A helical minibinder against peptide deformylase

The starting design was a 79-residue minibinder, a loop followed by two helices, set against a peptide deformylase from Thermotogae. No binding was measured, and all structures and outcomes here are computed predictions.

Target sequence: MRIRLLGDPILRQKAKKIEIIDESLREIAKEMVGIMYSGDGVGLAAPQVGLSIRLIVVDIGDGWDAYINPEIIEKSDEIIVGEEGCLSIPEVFEEVPRPRWIKIKYQDFNGNYHEELKEDYAARVFAHEIDHLEGKLFIDYLSLAKRRLLMPKLNEIRRRSKVVSK

Starting binder sequence: SIYPPPGSSGTREGREAEMRILRRYYAYAREQARALLRELRDSRLSGEEREEIYSLIEYYRRKMRRYRARLDELARLEQ

Here is the predicted structure of the unmutated complex.
Amino acid sequence: MRIRLLGDPILRQKAKKIEIIDESLREIAKEMVGIMYSGDGVGLAAPQVGLSIRLIVVDIGDGWDAYINPEIIEKSDEIIVGEEGCLSIPEVFEEVPRPRWIKIKYQDFNGNYHEELKEDYAARVFAHEIDHLEGKLFIDYLSLAKRRLLMPKLNEIRRRSKVVSK
Amino acid sequence: SIYPPPGSSGTREGREAEMRILRRYYAYAREQARALLRELRDSRLSGEEREEIYSLIEYYRRKMRRYRARLDELARLEQ
């Protein structure tokens, strides 16, 4: 299990719903958390480690937790612009518009459903990670001018992805 | 995955992680500003294109100033 870089097709796939929640899923989440911490991240989605399943892990300072089949069921009209970076797109950091708050629905490891309000920084983290499950990356929000400026850097990362995957 | 934004941590370990990320944010913004300065050397740019480039340079320079200020603040807390 390793970080997949921009250019890996898995990052553009819609991840599969998890139908069976068992001990192996818990072990996957723990391994993802280790990878997240070693990269100084506060969130990670399973596609980023080569698994096209709807699982994310998050630790915003209160300890990690896993969110199974998470989805945004409500979001604010109000938008906040803030900085984002991604372990799959190293050394690129740009401002991204996100809802000030979102309401998410997810399952825990017992299969029980939860609904939670996430605000401000937490809303940004969850929106970012849930986007990964839809094959959406934070660079998709950038202006044409910024995307043009970044193209050489992004192509370099894509080349690294191709080498690593072989 | 996502990195913590500036100002997001209160623990010593969290502050150290923030400083590592802020240094990378700063280096990125500096690289972008330098690349944009090089683009200004192209005599074929229109006046509108030049204005857009100047605006982006100032945008990245504002980010650099903000990241530096936060890094200085965090360095004081580690004393």

The binder's N-terminal S1 and I2 lay against target H128 and E129, while its helices covered target E83, the stretch from E91 to E95, and L149. Each mutant was compared with the running best, initially this design. All substitutions refer to the binder.

The first mutant was Y28N/R66P. Y28 had packed along target residues 91–94 and L150, hydrogen bonding to E94, and R66 had formed a salt bridge with target E83. When these substitutions were introduced, predicted binding fell sharply, and no reliable pose emerged. Asparagine covers less surface than tyrosine and proline disrupts helices, so either could have been responsible.

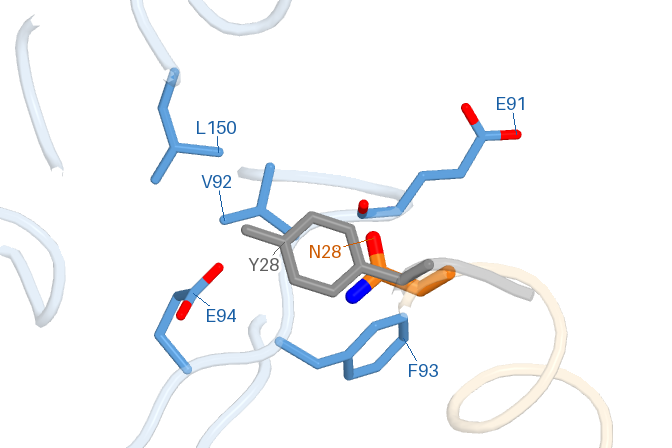
Y28N beside target residues 91–94 and L150, with the old side chain gray, the new one orange and the target's residues blue. Throughout, dashed lines are the polar contacts of just the one model drawn; the text goes by what most predictions agree on, which may be fewer bonds.

Y28E/E52K/L56Y changed the same tyrosine, along with E52, which grazed target A145 and R148, and L56, which rested on target K146. If made, this mutant would probably bind far more weakly. Its placement was uncertain, but a glutamate near target E91 and E94 may have been repelled.

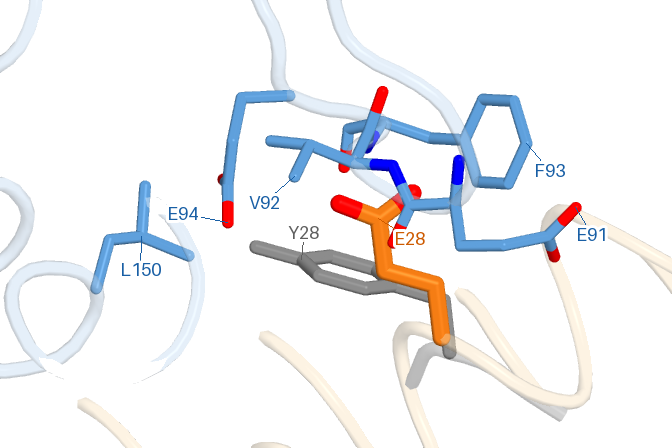
Y28E, laid onto the earlier pose, near target residues 91–94 and L150.

I2W/Y60R replaced an isoleucine tucked against target E84, R124, V125 and H128, and a tyrosine that touched target L149 and hydrogen bonded to E94. This pair was predicted to leave binding about the same. The pose shifted, however: W2 only brushed the target, R60 made no lasting contact, and binder R20 traded target D40 for D62. The contacts did not explain the level result.

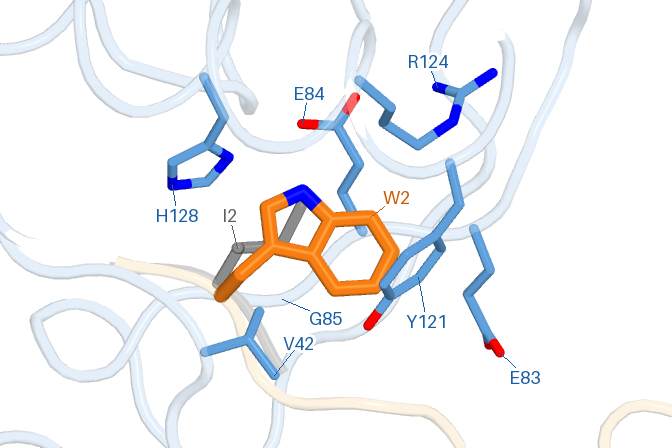
I2W with target V42, E84, R124 and H128.

R24Y/Y60E altered Y60 and R24, which paired with target E91 and lay on F93. When both were introduced, modelled binding declined steeply, leaving no dependable pose. A carboxylate beside target E94 was a plausible cause, though not an isolated one.

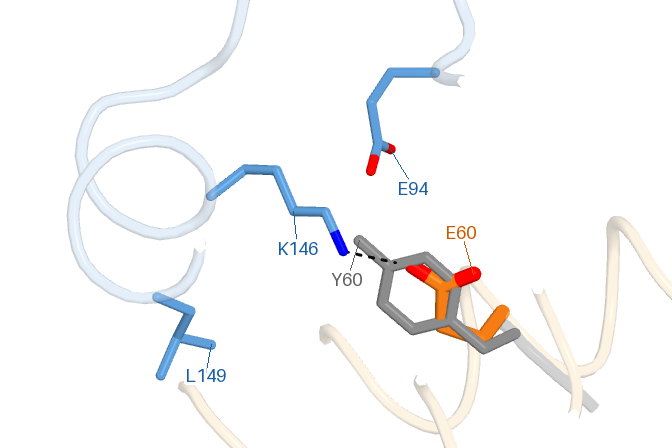
Y60E near target E94, K146 and L149.

Y3L/R24W changed that arginine and Y3, which rested on target G85, C86, L87 and F93. With these substitutions, binding would probably be compromised. The binder could not be placed with confidence. Leucine lacks tyrosine's flat, polar-tipped ring, and tryptophan may have been too bulky.

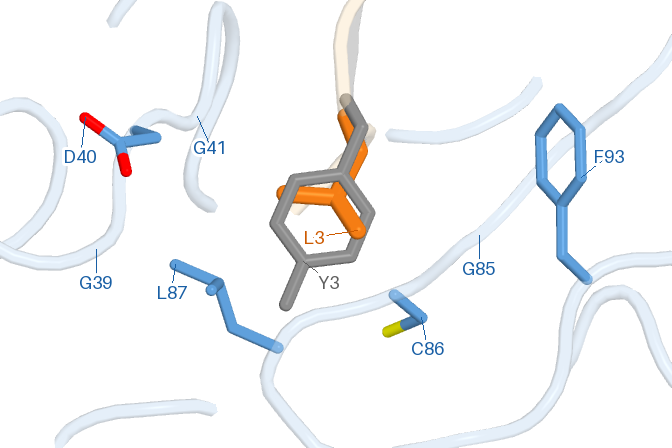
Y3L beside target G85, C86, L87 and F93.

In E39T/Y60D, the glutamate had only skimmed target L149, while the tyrosine had bridged target E94 and L149. This mutant was predicted to bind far more loosely and had no settled pose. Like Y60E, it put an acid near target E94, suggesting charge repulsion.

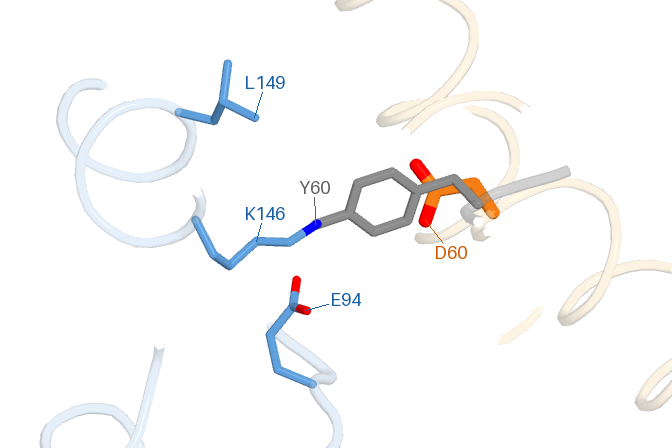
Y60D near target E94, K146 and L149.

R24F/L36V removed the arginine's link to target E91 and shortened a leucine lying on target L149. When these were introduced, predicted binding held steady. F24 still packed on target F93 and V36 on L149, while binder E39 gained a salt bridge to target R148. The link to E91 thus seemed dispensable in this setting.

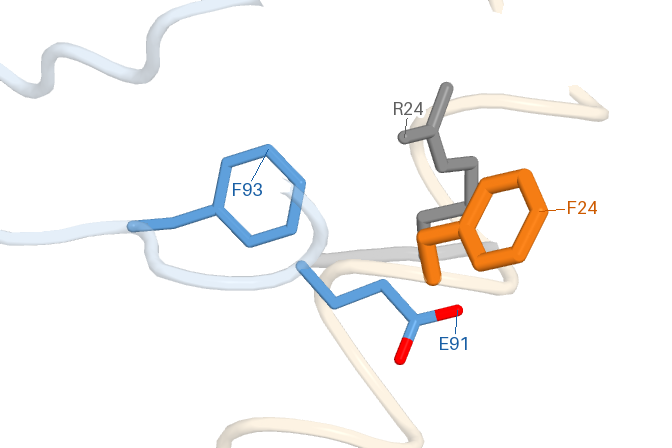
R24F with target E91 and F93.

R20Y/R66N replaced arginines that paired with target D40 and E83, respectively. If both were changed, binding would be expected to weaken. No trustworthy pose was found, and the loss of positive charge facing an acidic surface may explain the decline.

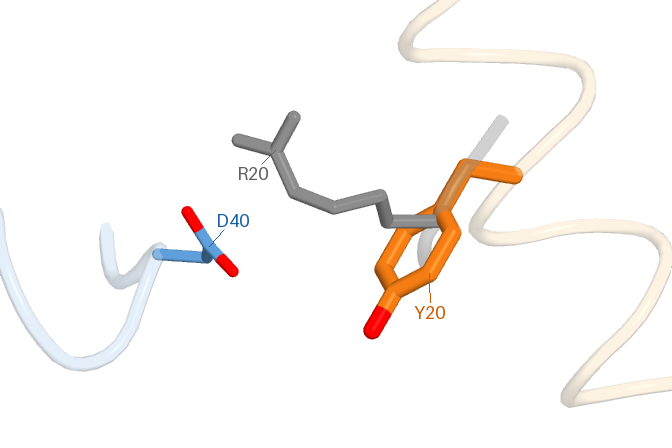
R20Y beside target D40.

Y28K/A35W exchanged the ring lying along target residues 91–94 and enlarged an alanine at the edge of target L149. Predicted binding was much looser, with no clear pose. Although lysine could complement the nearby glutamates, it apparently did not stand in for the ring, or else the tryptophan crowded the interface.

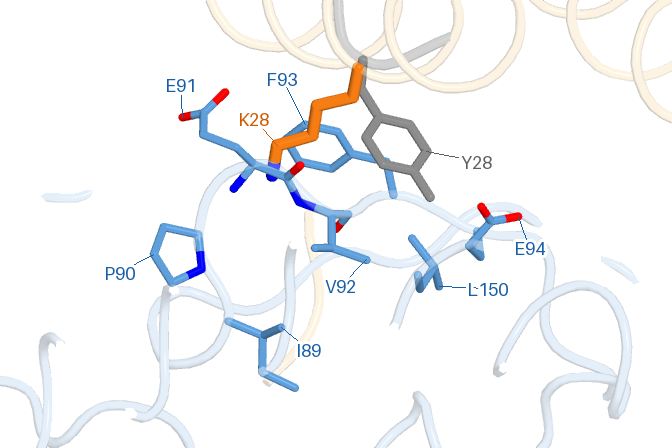
Y28K, laid onto the earlier pose, near target residues 89–94 and L150.

Y3V/K63M changed the tyrosine on target residues 85–87 and F93, and a lysine against target E83. When these were introduced, computed binding dropped heavily and the pose became uncertain. Valine has little reach and no polar tip, and methionine removed another positive charge, so both were suspects.

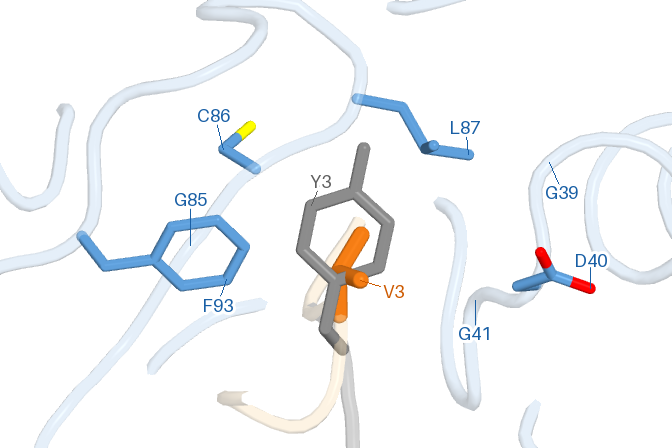
Y3V beside target G85, C86, L87 and F93.

P6K/Y25M/A35V altered a proline that grazed target E83, a tyrosine on target E83 and F93, and the alanine near target L149. Together they would probably improve binding greatly, and the mutant became the running best. M25 retained the tyrosine's partners, V35 packed on target L149, and K6 found no steady contact. Flexible methionine and a fuller side chain at 35 may have fitted better, but no substitution could be credited alone.

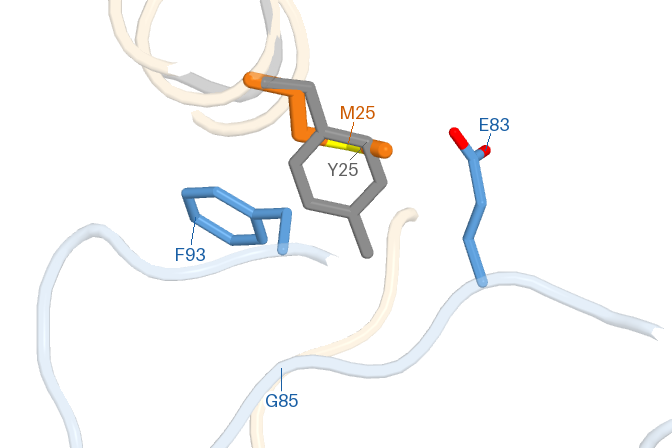
Y25M with target E83, G85 and F93.

M25Q/Y60H/K63R changed the new methionine, the tyrosine at target E94 and L149, and K63, which now paired with target E83 and bonded to the F93 backbone. This mutant was predicted to bind far less tightly and lacked a reliable pose. Since arginine preserved the charge, altered shape or lost nonpolar packing seemed likelier causes.

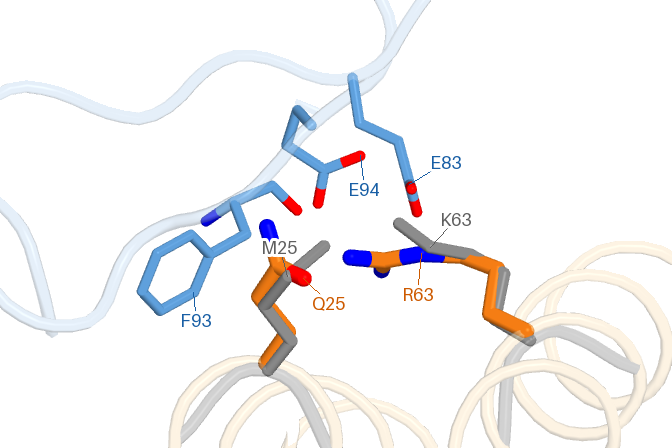
K63R and M25Q, laid onto the earlier pose, near target E83, F93 and E94.

I2F/Q32M came next. In the running best, I2 had moved to target G85, C86 and L87, and Q32 lightly touched target L149 and L150. When these substitutions were introduced, predicted binding improved, and both were carried forward. F2 packed among target V42, Y121, R124 and V125, binder S1 regained its bonds to target Q48, and M32 settled on target L149. Phenylalanine seemed to fill a pocket that the larger tryptophan had not occupied, though methionine may have shared the gain.

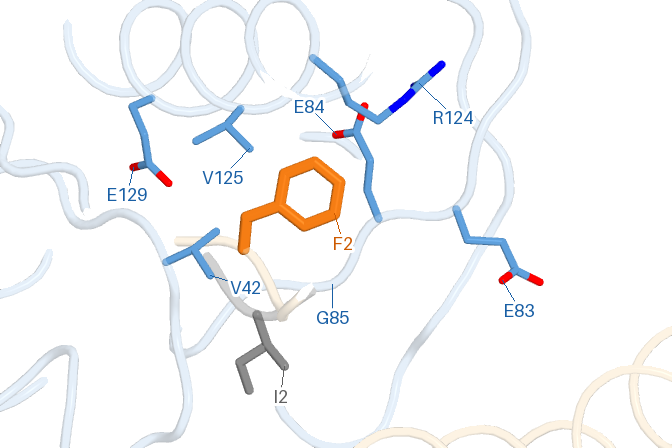
I2F with target V42, E84, R124, V125 and E129.

P4V/R34E replaced a proline on target V42 and an arginine with no lasting target contact. With this pair, binding would probably strengthen, and it too joined the running best. V4 packed on target E83, E84 and F93, and its backbone hydrogen bonded to target Y121. Binder Y3 also reached the backbone of target E91. Since E34 made no steady contact, releasing proline's constraint on the loop was the likelier explanation.

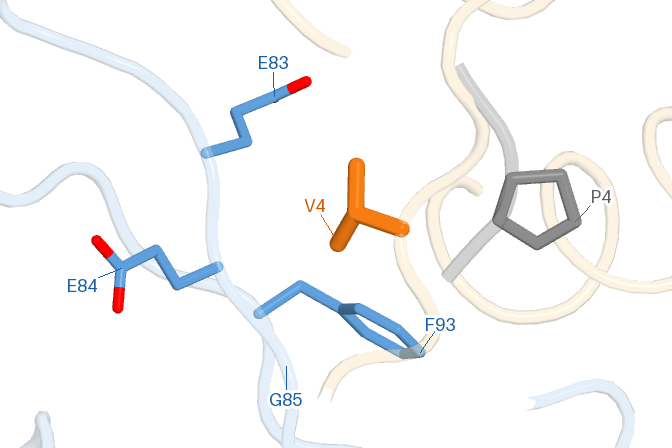
P4V, with the old binder laid onto the new pose, near target E83, E84, G85 and F93.

Y3Q/K6D/L37Q changed the tyrosine spanning target residues 85–87, E91 and F93, the lysine now on target Y121, and a leucine without steady target contacts. This mutant was predicted to bind about as well as the running best, which was retained. Q3 kept the packing on target residues 85–87 and bonded to the backbone of target G39, D6 still touched target Y121, and Q37 stayed clear. Glutamine's polar end may have offered what leucine and valine could not, although the surrounding loop had also changed.

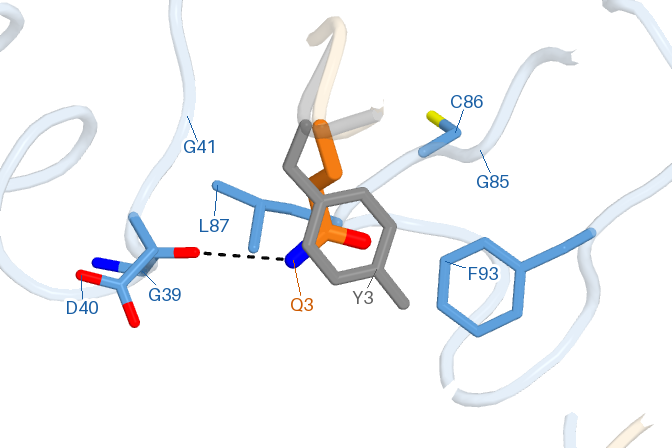
Y3Q beside target G39, G85, C86, L87 and F93.

R20N/R24F/Y28S replaced the arginines paired with target D40 and E91, and the tyrosine now covering target residues 92–94, L150 and K153. When these were introduced, modelled binding declined sharply. N20 lost target D40, while F24 packed on target E91 and F93. S28 bonded to target K153 and the E91 backbone but kept only F93 of its packing partners. As R24F had been tolerated earlier, the other substitutions were more probably responsible.

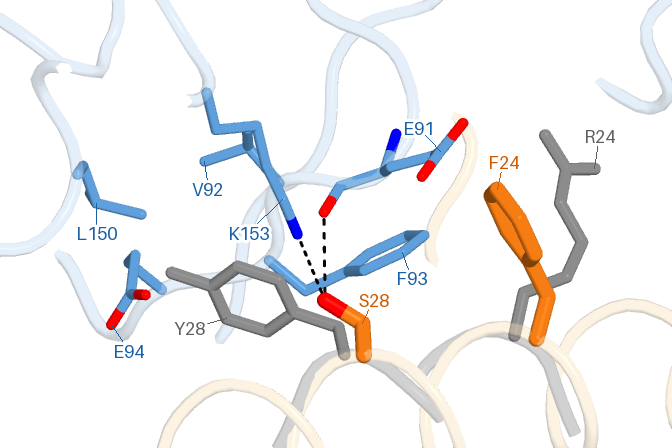
Y28S and R24F with target residues 91–94, L150 and K153.

The best design overall carried I2F/P4V/P6K/Y25M/Q32M/R34E/A35V. It had a confidently modelled interface and was predicted to bind far better than the start.

Final binder sequence: SFYVPKGSSGTREGREAEMRILRRMYAYAREMAEVLLRELRDSRLSGEEREEIYSLIEYYRRKMRRYRARLDELARLEQ

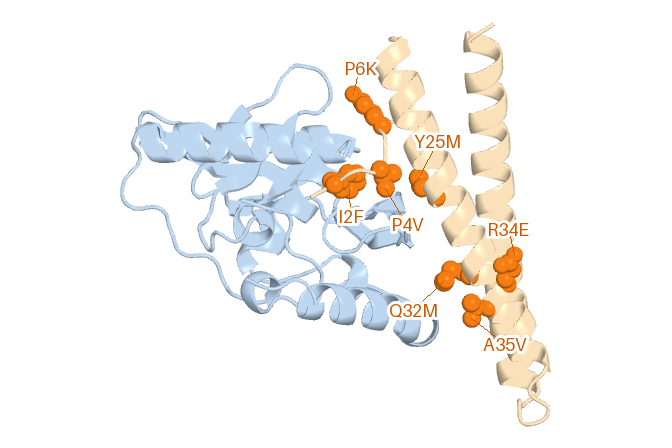
The final complex, with the target pale blue, the binder pale orange and the side chains that differ from the start as orange spheres.

Against this target, the predictions favored an N-terminal anchor: S1 bonding near target Q48, H128 and E129, phenylalanine at binder position 2, a polar-tipped tyrosine or glutamine at 3, and valine at 4. On the helices they favored tyrosine at 28, whose every replacement accompanied a large predicted loss, methionine at 25 against target F93, and moderate nonpolar side chains at 32, 35 and 36 around target L149. Binder Y60 suited target E94, and R20, K63 and R66 complemented target D40 and E83, while position 24 accepted arginine or phenylalanine. The changes to avoid were acids near target E94, small or charged replacements for binder Y28, loss of positive charge facing target D40 and E83, and probably proline within a helix. Because every mutant combined substitutions, these preferences remain inferences.